# Shaping a minibinder for the exodeoxyribonuclease 7 small subunit

A tryptophan sits in the middle of a largely helical surface on our target, the exodeoxyribonuclease 7 small subunit. Its broad ring is surrounded by a mix of hydrophobic and charged residues.

Target sequence: MSQEPPARPDPATLSYEQARAELVDVVQRLEQGAATLEDSLALWERGEALAARCQEWLDGARDRLARVSPASGGATEAPAPAERDR

Starting binder, 93 residues: SDEEFLRVFRRRLERAIELFAGAPRVAERLRAVLRAAESGDRRELREKAREFLRRGLALVLRPMLENPPYFNIREASRLIRKVIKDARIILNQ

Modelled complex:
Amino acid sequence: MSQEPPARPDPATLSYEQARAELVDVVQRLEQGAATLEDSLALWERGEALAARCQEWLDGARDRLARVSPASGGATEAPAPAERDR
Amino acid sequence: SDEEFLRVFRRRLERAIELFAGAPRVAERLRAVLRAAESGDRRELREKAREFLRRGLALVLRPMLENPPYFNIREASRLIRKVIKDARIILNQ
Repeated sequence: MSQEPPARPDPATLSYEQARAELVDVVQRLEQGAATLEDSLALWERGEALAARCQEWLDGARDRLARVSPASGGATEAPAPAERDR
Repeated sequence: SDEEFLRVFRRRLERAIELFAGAPRVAERLRAVLRAAESGDRRELREKAREFLRRGLALVLRPMLENPPYFNIREASRLIRKVIKDARIILNQ
């Protein structure tokens, strides 16, 4: 049974602060040079997922801020429902 | 074929260099790989590909960490994943 890394949950479940902190750590480890090429690639994959998670949080925050504009947000989206059209 | 693979690889590198124009250290590393691929020198190509995978990936992640508004993290990640796949193929030859 392979050893499970400690406390490295799926990046998709992390908060923004957790994902950013771990991304900093991943970048630092890559800069120092990983022990093997496979270690570097695993660090890259983790960093890629962490960066995507950070972006998801930022995108979500922007969407929430846009929704505090009450009238324009709704009108922009649904004018003729058939966008509708579609 | 090997020639078709290298043609696609060089095109991906060119696109990646454009995407990372705002990150000159990344672009420089990708340019080194591109020049090696253009030279026909397999040993140099393997060396530069290995160096990119071991040292260059940190440089790619730094713009993602800084997340500047003009940088498309998802597009960059997708393109670099393909470059990594190609580089691994080169190293296994």

The tryptophan is the target's W44, and the binder faces it with helices 3 and 4. Every structure and outcome here is computed rather than measured. Each variant adds substitutions to the parent, the best design so far, and since they arrive together, explanations are inferences.

## R to Q at position 54, R to S at 81, I to A at 84

Binder R54 contacts target A34 and T36, R81 pairs with target E48, and I84 touches W44. Do they matter?

Prediction: The variant is a comparable predicted binder, so the parent stays. Q54 meets target L37, S81 hydrogen-bonds to target W44 and E48, and A84 grazes target L41. Gains may offset losses.

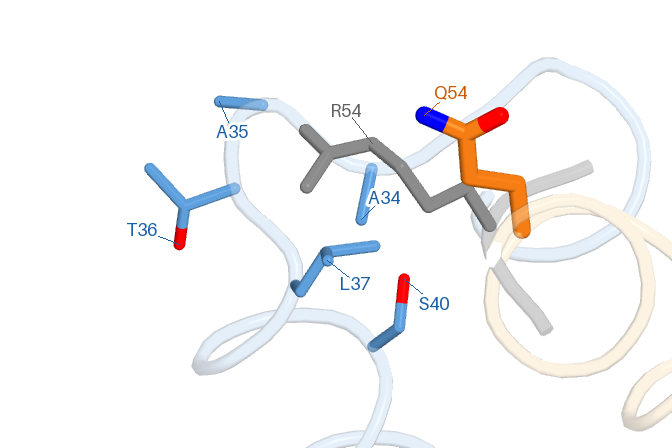
Binder position 54, R (old, gray) to Q (new, orange), beside target A34, T36 and L37 (blue). Each close-up shows one of several predicted models, with close polar atoms joined by dashes; a bond that most other predictions lack is treated as absent in the text.

## L to Y at position 53, L to M at 65, R to H at 81

Binder L53 touches target L37, L65 meets target R20, L23 and V24, and R81 pairs with target E48. What happens when all three change?

Prediction: A far poorer predicted binder results, with no reliable placement on the target. Disturbing both ends of the interface may be too much.

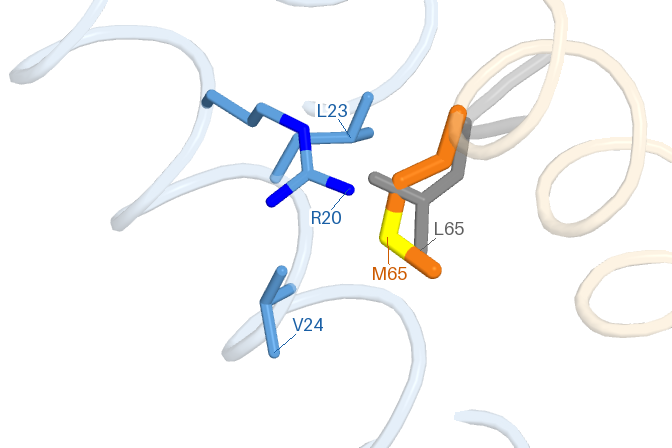
L to M at position 65, beside target R20, L23 and V24.

## R to M at position 54, P to G at 69, I to L at 73

Binder R54 hydrogen-bonds to target A34's backbone, loop residue P69 lacks steady contact, and I73 touches target A51 and Q55. How do replacements fare?

Prediction: This is a better predicted binder and becomes the parent. M54 rests against target T36 and L37, which may suit an uncharged side chain. G69 stays free, L73 keeps the same partners, and binder L53 gains a backbone hydrogen bond to target S40.

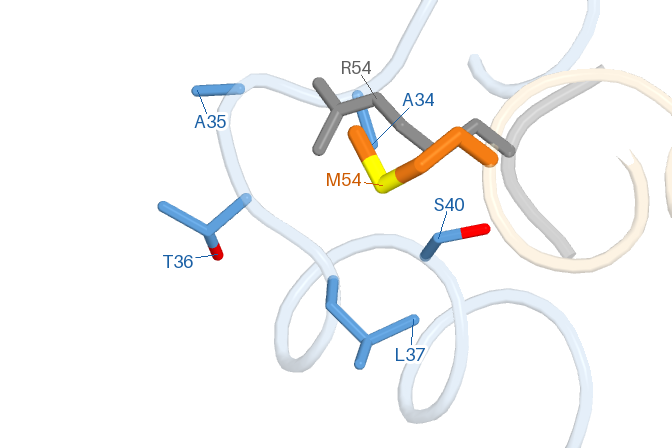
R to M at position 54, beside target T36, L37 and S40.

## L to W at position 53, L to F at 57, I to V at 80

Binder L53 lies against target L37, while L57 and I80 touch target W44. Can they be resized?

Prediction: The variant is a far poorer predicted binder and cannot be placed confidently. The two rings may crowd helix 3's contact face.

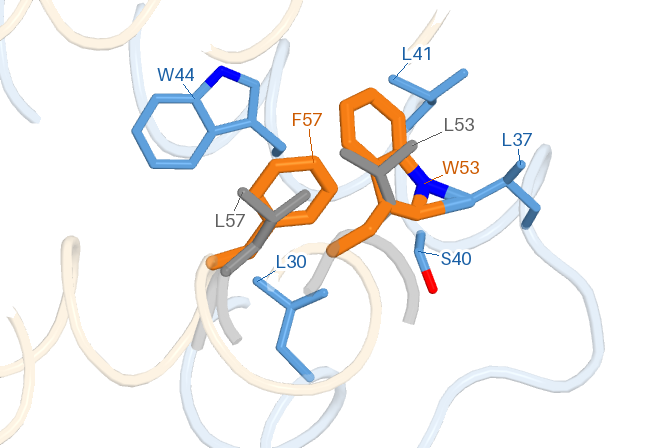
L to W at position 53 and L to F at 57, near target L37 and W44.

## M to I at position 54, R to N at 62, L to M at 65, R to V at 88

Binder M54 touches target T36 and L37, and L65 meets target L23 and V24. R62 and R88 form salt bridges with target E31 and E38. What does replacing them do?

Prediction: It gives a much poorer predicted binder, with no dependable arrangement. Losing two charge pairs is a plausible cause.

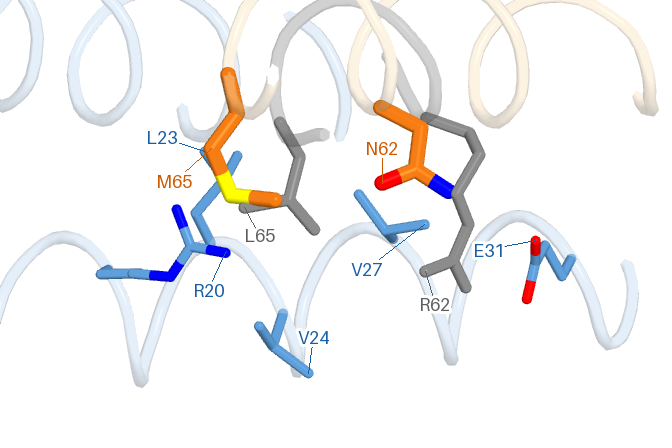
R to N at position 62 and L to M at 65, near target V24, V27 and E31.

## R to K at position 46, M to F at 64, Y to F at 70, S to L at 77

Of these, only binder S77 steadily touches the target in this parent, at E48. Will new side chains matter?

Prediction: The result is a better predicted binder and the new parent. F64 reaches target L23, A51 and C54, and L77 covers target W44 and E48, probably burying more hydrophobic surface. K46 and F70 make no lasting contact. Elsewhere, binder L65 adds target V27, and R74 pairs with target D59.

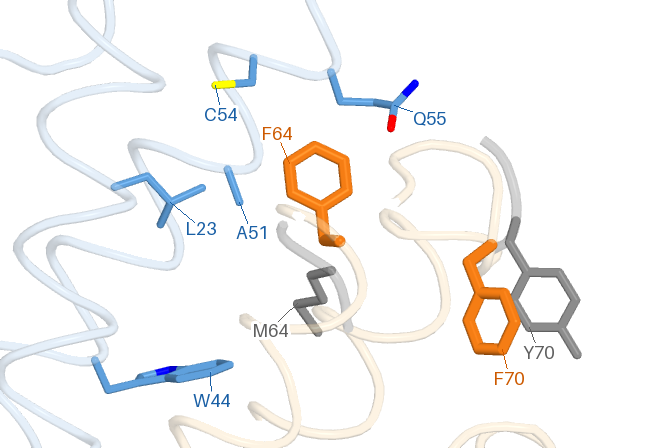
M to F at position 64 and Y to F at 70, with target L23, A51 and C54.

## L to Y at position 57, A to G at 58, L to F at 73, I to V at 84

Binder L57 and I84 touch target W44, A58 meets target L30 and E31, and L73 meets target A51 and Q55. What if their bulk is redistributed?

Prediction: This is a far poorer predicted binder. Y57 adds target L30 and E48, and V84 keeps W44, but G58 and F73 only graze the surface. Binder L77 loses its contacts, perhaps displaced by the tyrosine.

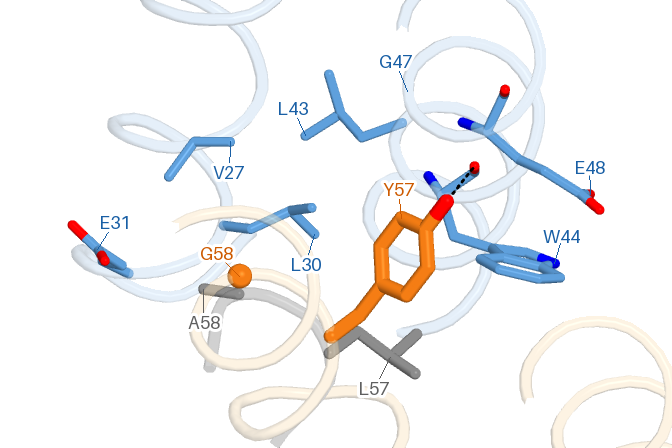
L to Y at position 57 and A to G at 58, near target L30, W44 and E48.

## L to V at position 57, A to K at 58, P to F at 68

Binder L57 touches target W44, A58 faces target L30 and E31, and P68 rests on target L58. Do other shapes fit?

Prediction: They make a much poorer predicted binder. V57 keeps W44 and F68 adds target L23 and C54, but K58 retains only target L30. Binder L53, M54 and L61 each lose a contact, suggesting that helix 3 shifts.

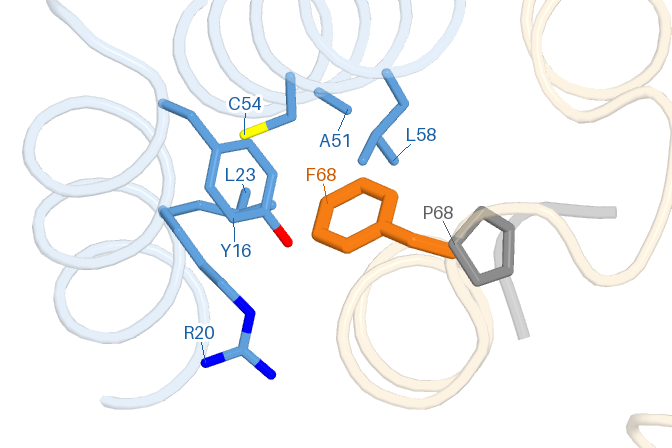
P to F at position 68, beside target L23, C54 and L58.

## R to E at position 50, M to R at 54, L to I at 61, L to M at 65

Binder R50 grazes target L37, which M54 also touches. L61 covers target V27, W44 and G47, and L65 spans target R20 to V27. How does helix 3 respond?

Prediction: The variant is a far poorer predicted binder. E50 has no steady contact, R54 regains target A34, and I61 and M65 keep most partners. Binder L53, R62 and R74 each lose an interaction, so the fit may be subtly distorted.

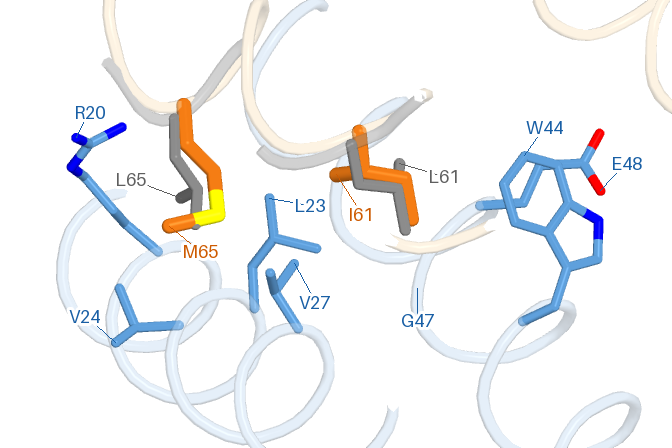
L to I at position 61 and L to M at 65, near target L23, V27 and W44.

## M to Q at position 54, A to K at 58, L to I at 65

Binder M54 covers target T36 and L37, A58 meets target L30 and E31, and L65 spans target R20 to V27. What does a more polar face do?

Prediction: It yields a far poorer predicted binder. K58 and I65 keep most contacts, but Q54 only brushes target L37, and binder L53 and V60 lose target S40 and W44. Lysine may be too long for position 58.

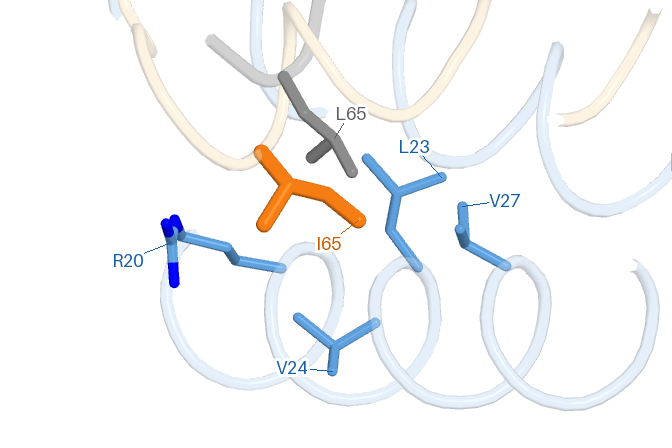
L to I at position 65, beside target R20, L23, V24 and V27.

## V to G at position 60, L to Y at 61, L to I at 73

Binder V60 and L61 both touch target W44, and L73 meets target A51 and Q55. How does this trade turn out?

Prediction: It is a poorer predicted binder, although Y61 adds hydrogen bonds to target W44 and E48. G60 loses contact and I73 keeps only target Q55. Glycine may also destabilize the helix.

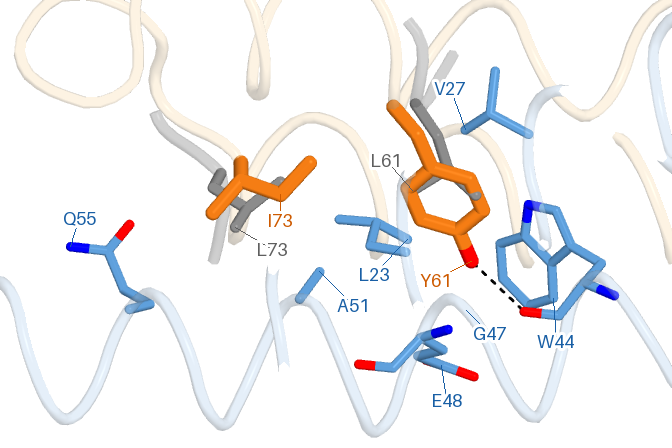
L to Y at position 61 and L to I at 73, near target W44, E48 and Q55.

## L to F at position 53, P to S at 68, L to V at 77

Binder L53 contacts target L37 and S40, P68 touches target L58, and L77 covers target W44 and E48. Are they replaceable?

Prediction: A much poorer predicted binder emerges. F53 adds target L41 but loses the S40 hydrogen bond, S68 hardly reaches target L58, and V77 keeps its partners. Both ends of the interface may loosen.

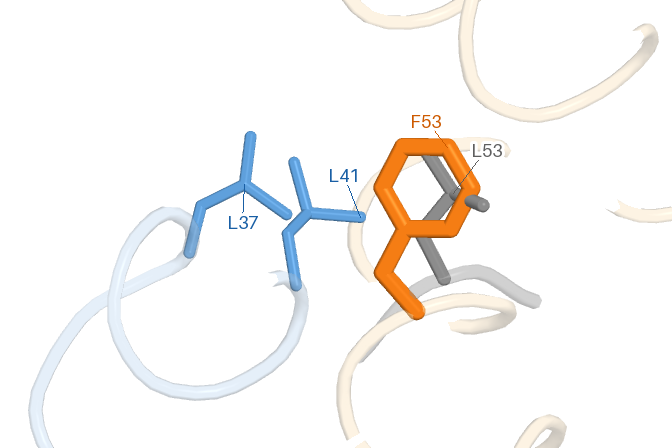
L to F at position 53, beside target L37 and L41.

## L to I at position 57, F to N at 64, L to F at 77

Binder L57 and L77 touch target W44, while F64 covers target L23, A51 and C54. What if the ring moves to helix 4?

Prediction: The variant is a poorer predicted binder. I57 keeps W44 and F77 adds target A51, but N64 only skims the surface and binder R74 loses its salt bridge. Small, polar asparagine probably leaves the hydrophobic patch uncovered.

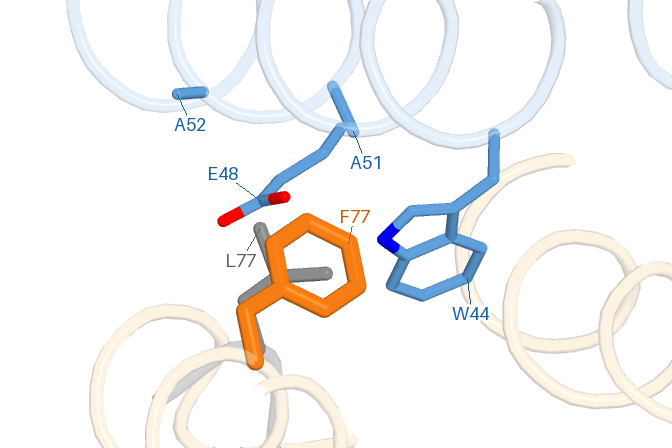
L to F at position 77, beside target W44, E48 and A51.

## R to K at position 50, L to F at 65, L to W at 73, L to I at 77

Binder R50 grazes target L37, and the three leucines touch target residues including V24, A51 and E48, respectively. Is there room for rings?

Prediction: This is a poorer predicted binder. F65 keeps its partners, but K50 has none, W73 only brushes target Q55, and I77 loses target E48. Tryptophan may be too bulky here.

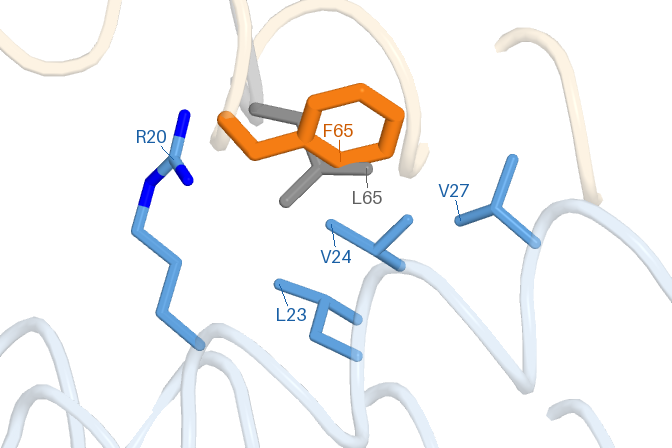
L to F at position 65, beside target R20, L23, V24 and V27.

## L to E at position 53, M to L at 54, F to I at 64, L to R at 73

Binder L53 and M54 share target L37, while F64 and L73 share target A51. How do these patches respond to charge?

Prediction: The result is a far poorer predicted binder with no trustworthy docked position. Burying charges against hydrophobic residues is probably costly.

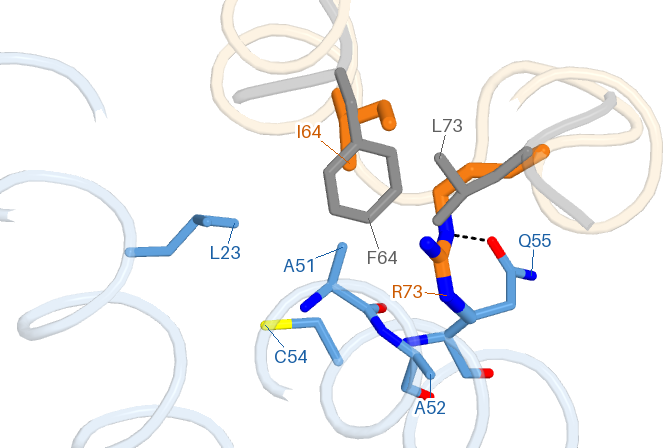
F to I at position 64 and L to R at 73, near target L23, A51 and Q55.

## R to H at position 12, R to K at 29, E to D at 51

None of these binder residues, on helices 1, 2 and 3, steadily touches the target. Can they matter?

Prediction: The variant is a better predicted binder and is kept. The new residues also lack steady target contacts, so contacts do not explain the gain.

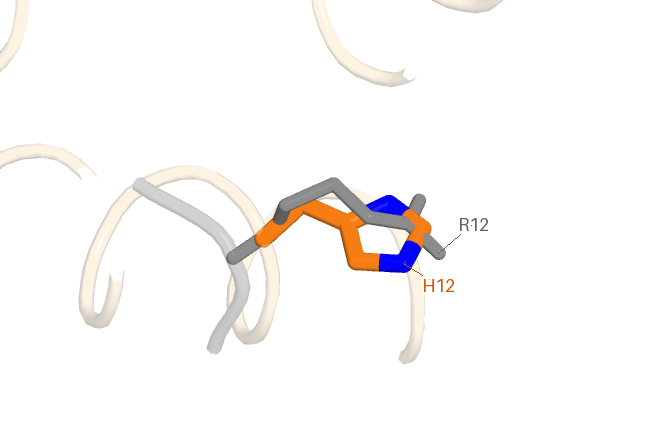
R to H at position 12, with no target residue close enough to draw.

## What this target wants

The last variant is the best overall, a far better predicted binder than the start. It carries the new residues H12, K29, K46, D51, M54, F64, G69, F70, L73 and L77.

Final sequence: SDEEFLRVFRRHLERAIELFAGAPRVAEKLRAVLRAAESGDRRELKEKARDFLMRGLALVLRPFLENPGFFNLREALRLIRKVIKDARIILNQ

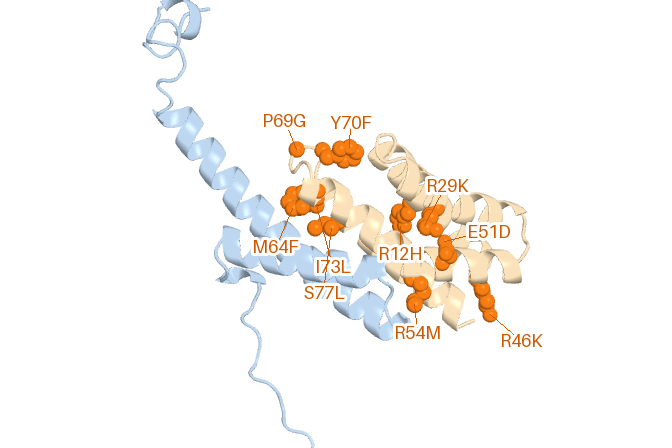
The final complex, with the target pale blue, the binder pale orange and substituted side chains as orange spheres.

The predictions favor an aliphatic cradle around target W44, built from binder L57, V60, L61, L77, I80 and I84. At one end, binder L53 and M54 cover target L37. At the other, binder F64, L65, P68 and L73 cover the patch around target L23, A51 and L58. Small binder A58 fits against target L30, while binder R62, R74 and R81 pair with target E31, D59 and E48, though the last pair appears replaceable.

The predictions disfavor variants with rings at binder positions 53, 57 or 73, lysine at 58, glycine in helix 3, or polar residues on the hydrophobic patches. None of those substitutions is tested alone, but together they suggest that a close fit along the whole interface matters more than extra contacts at one position.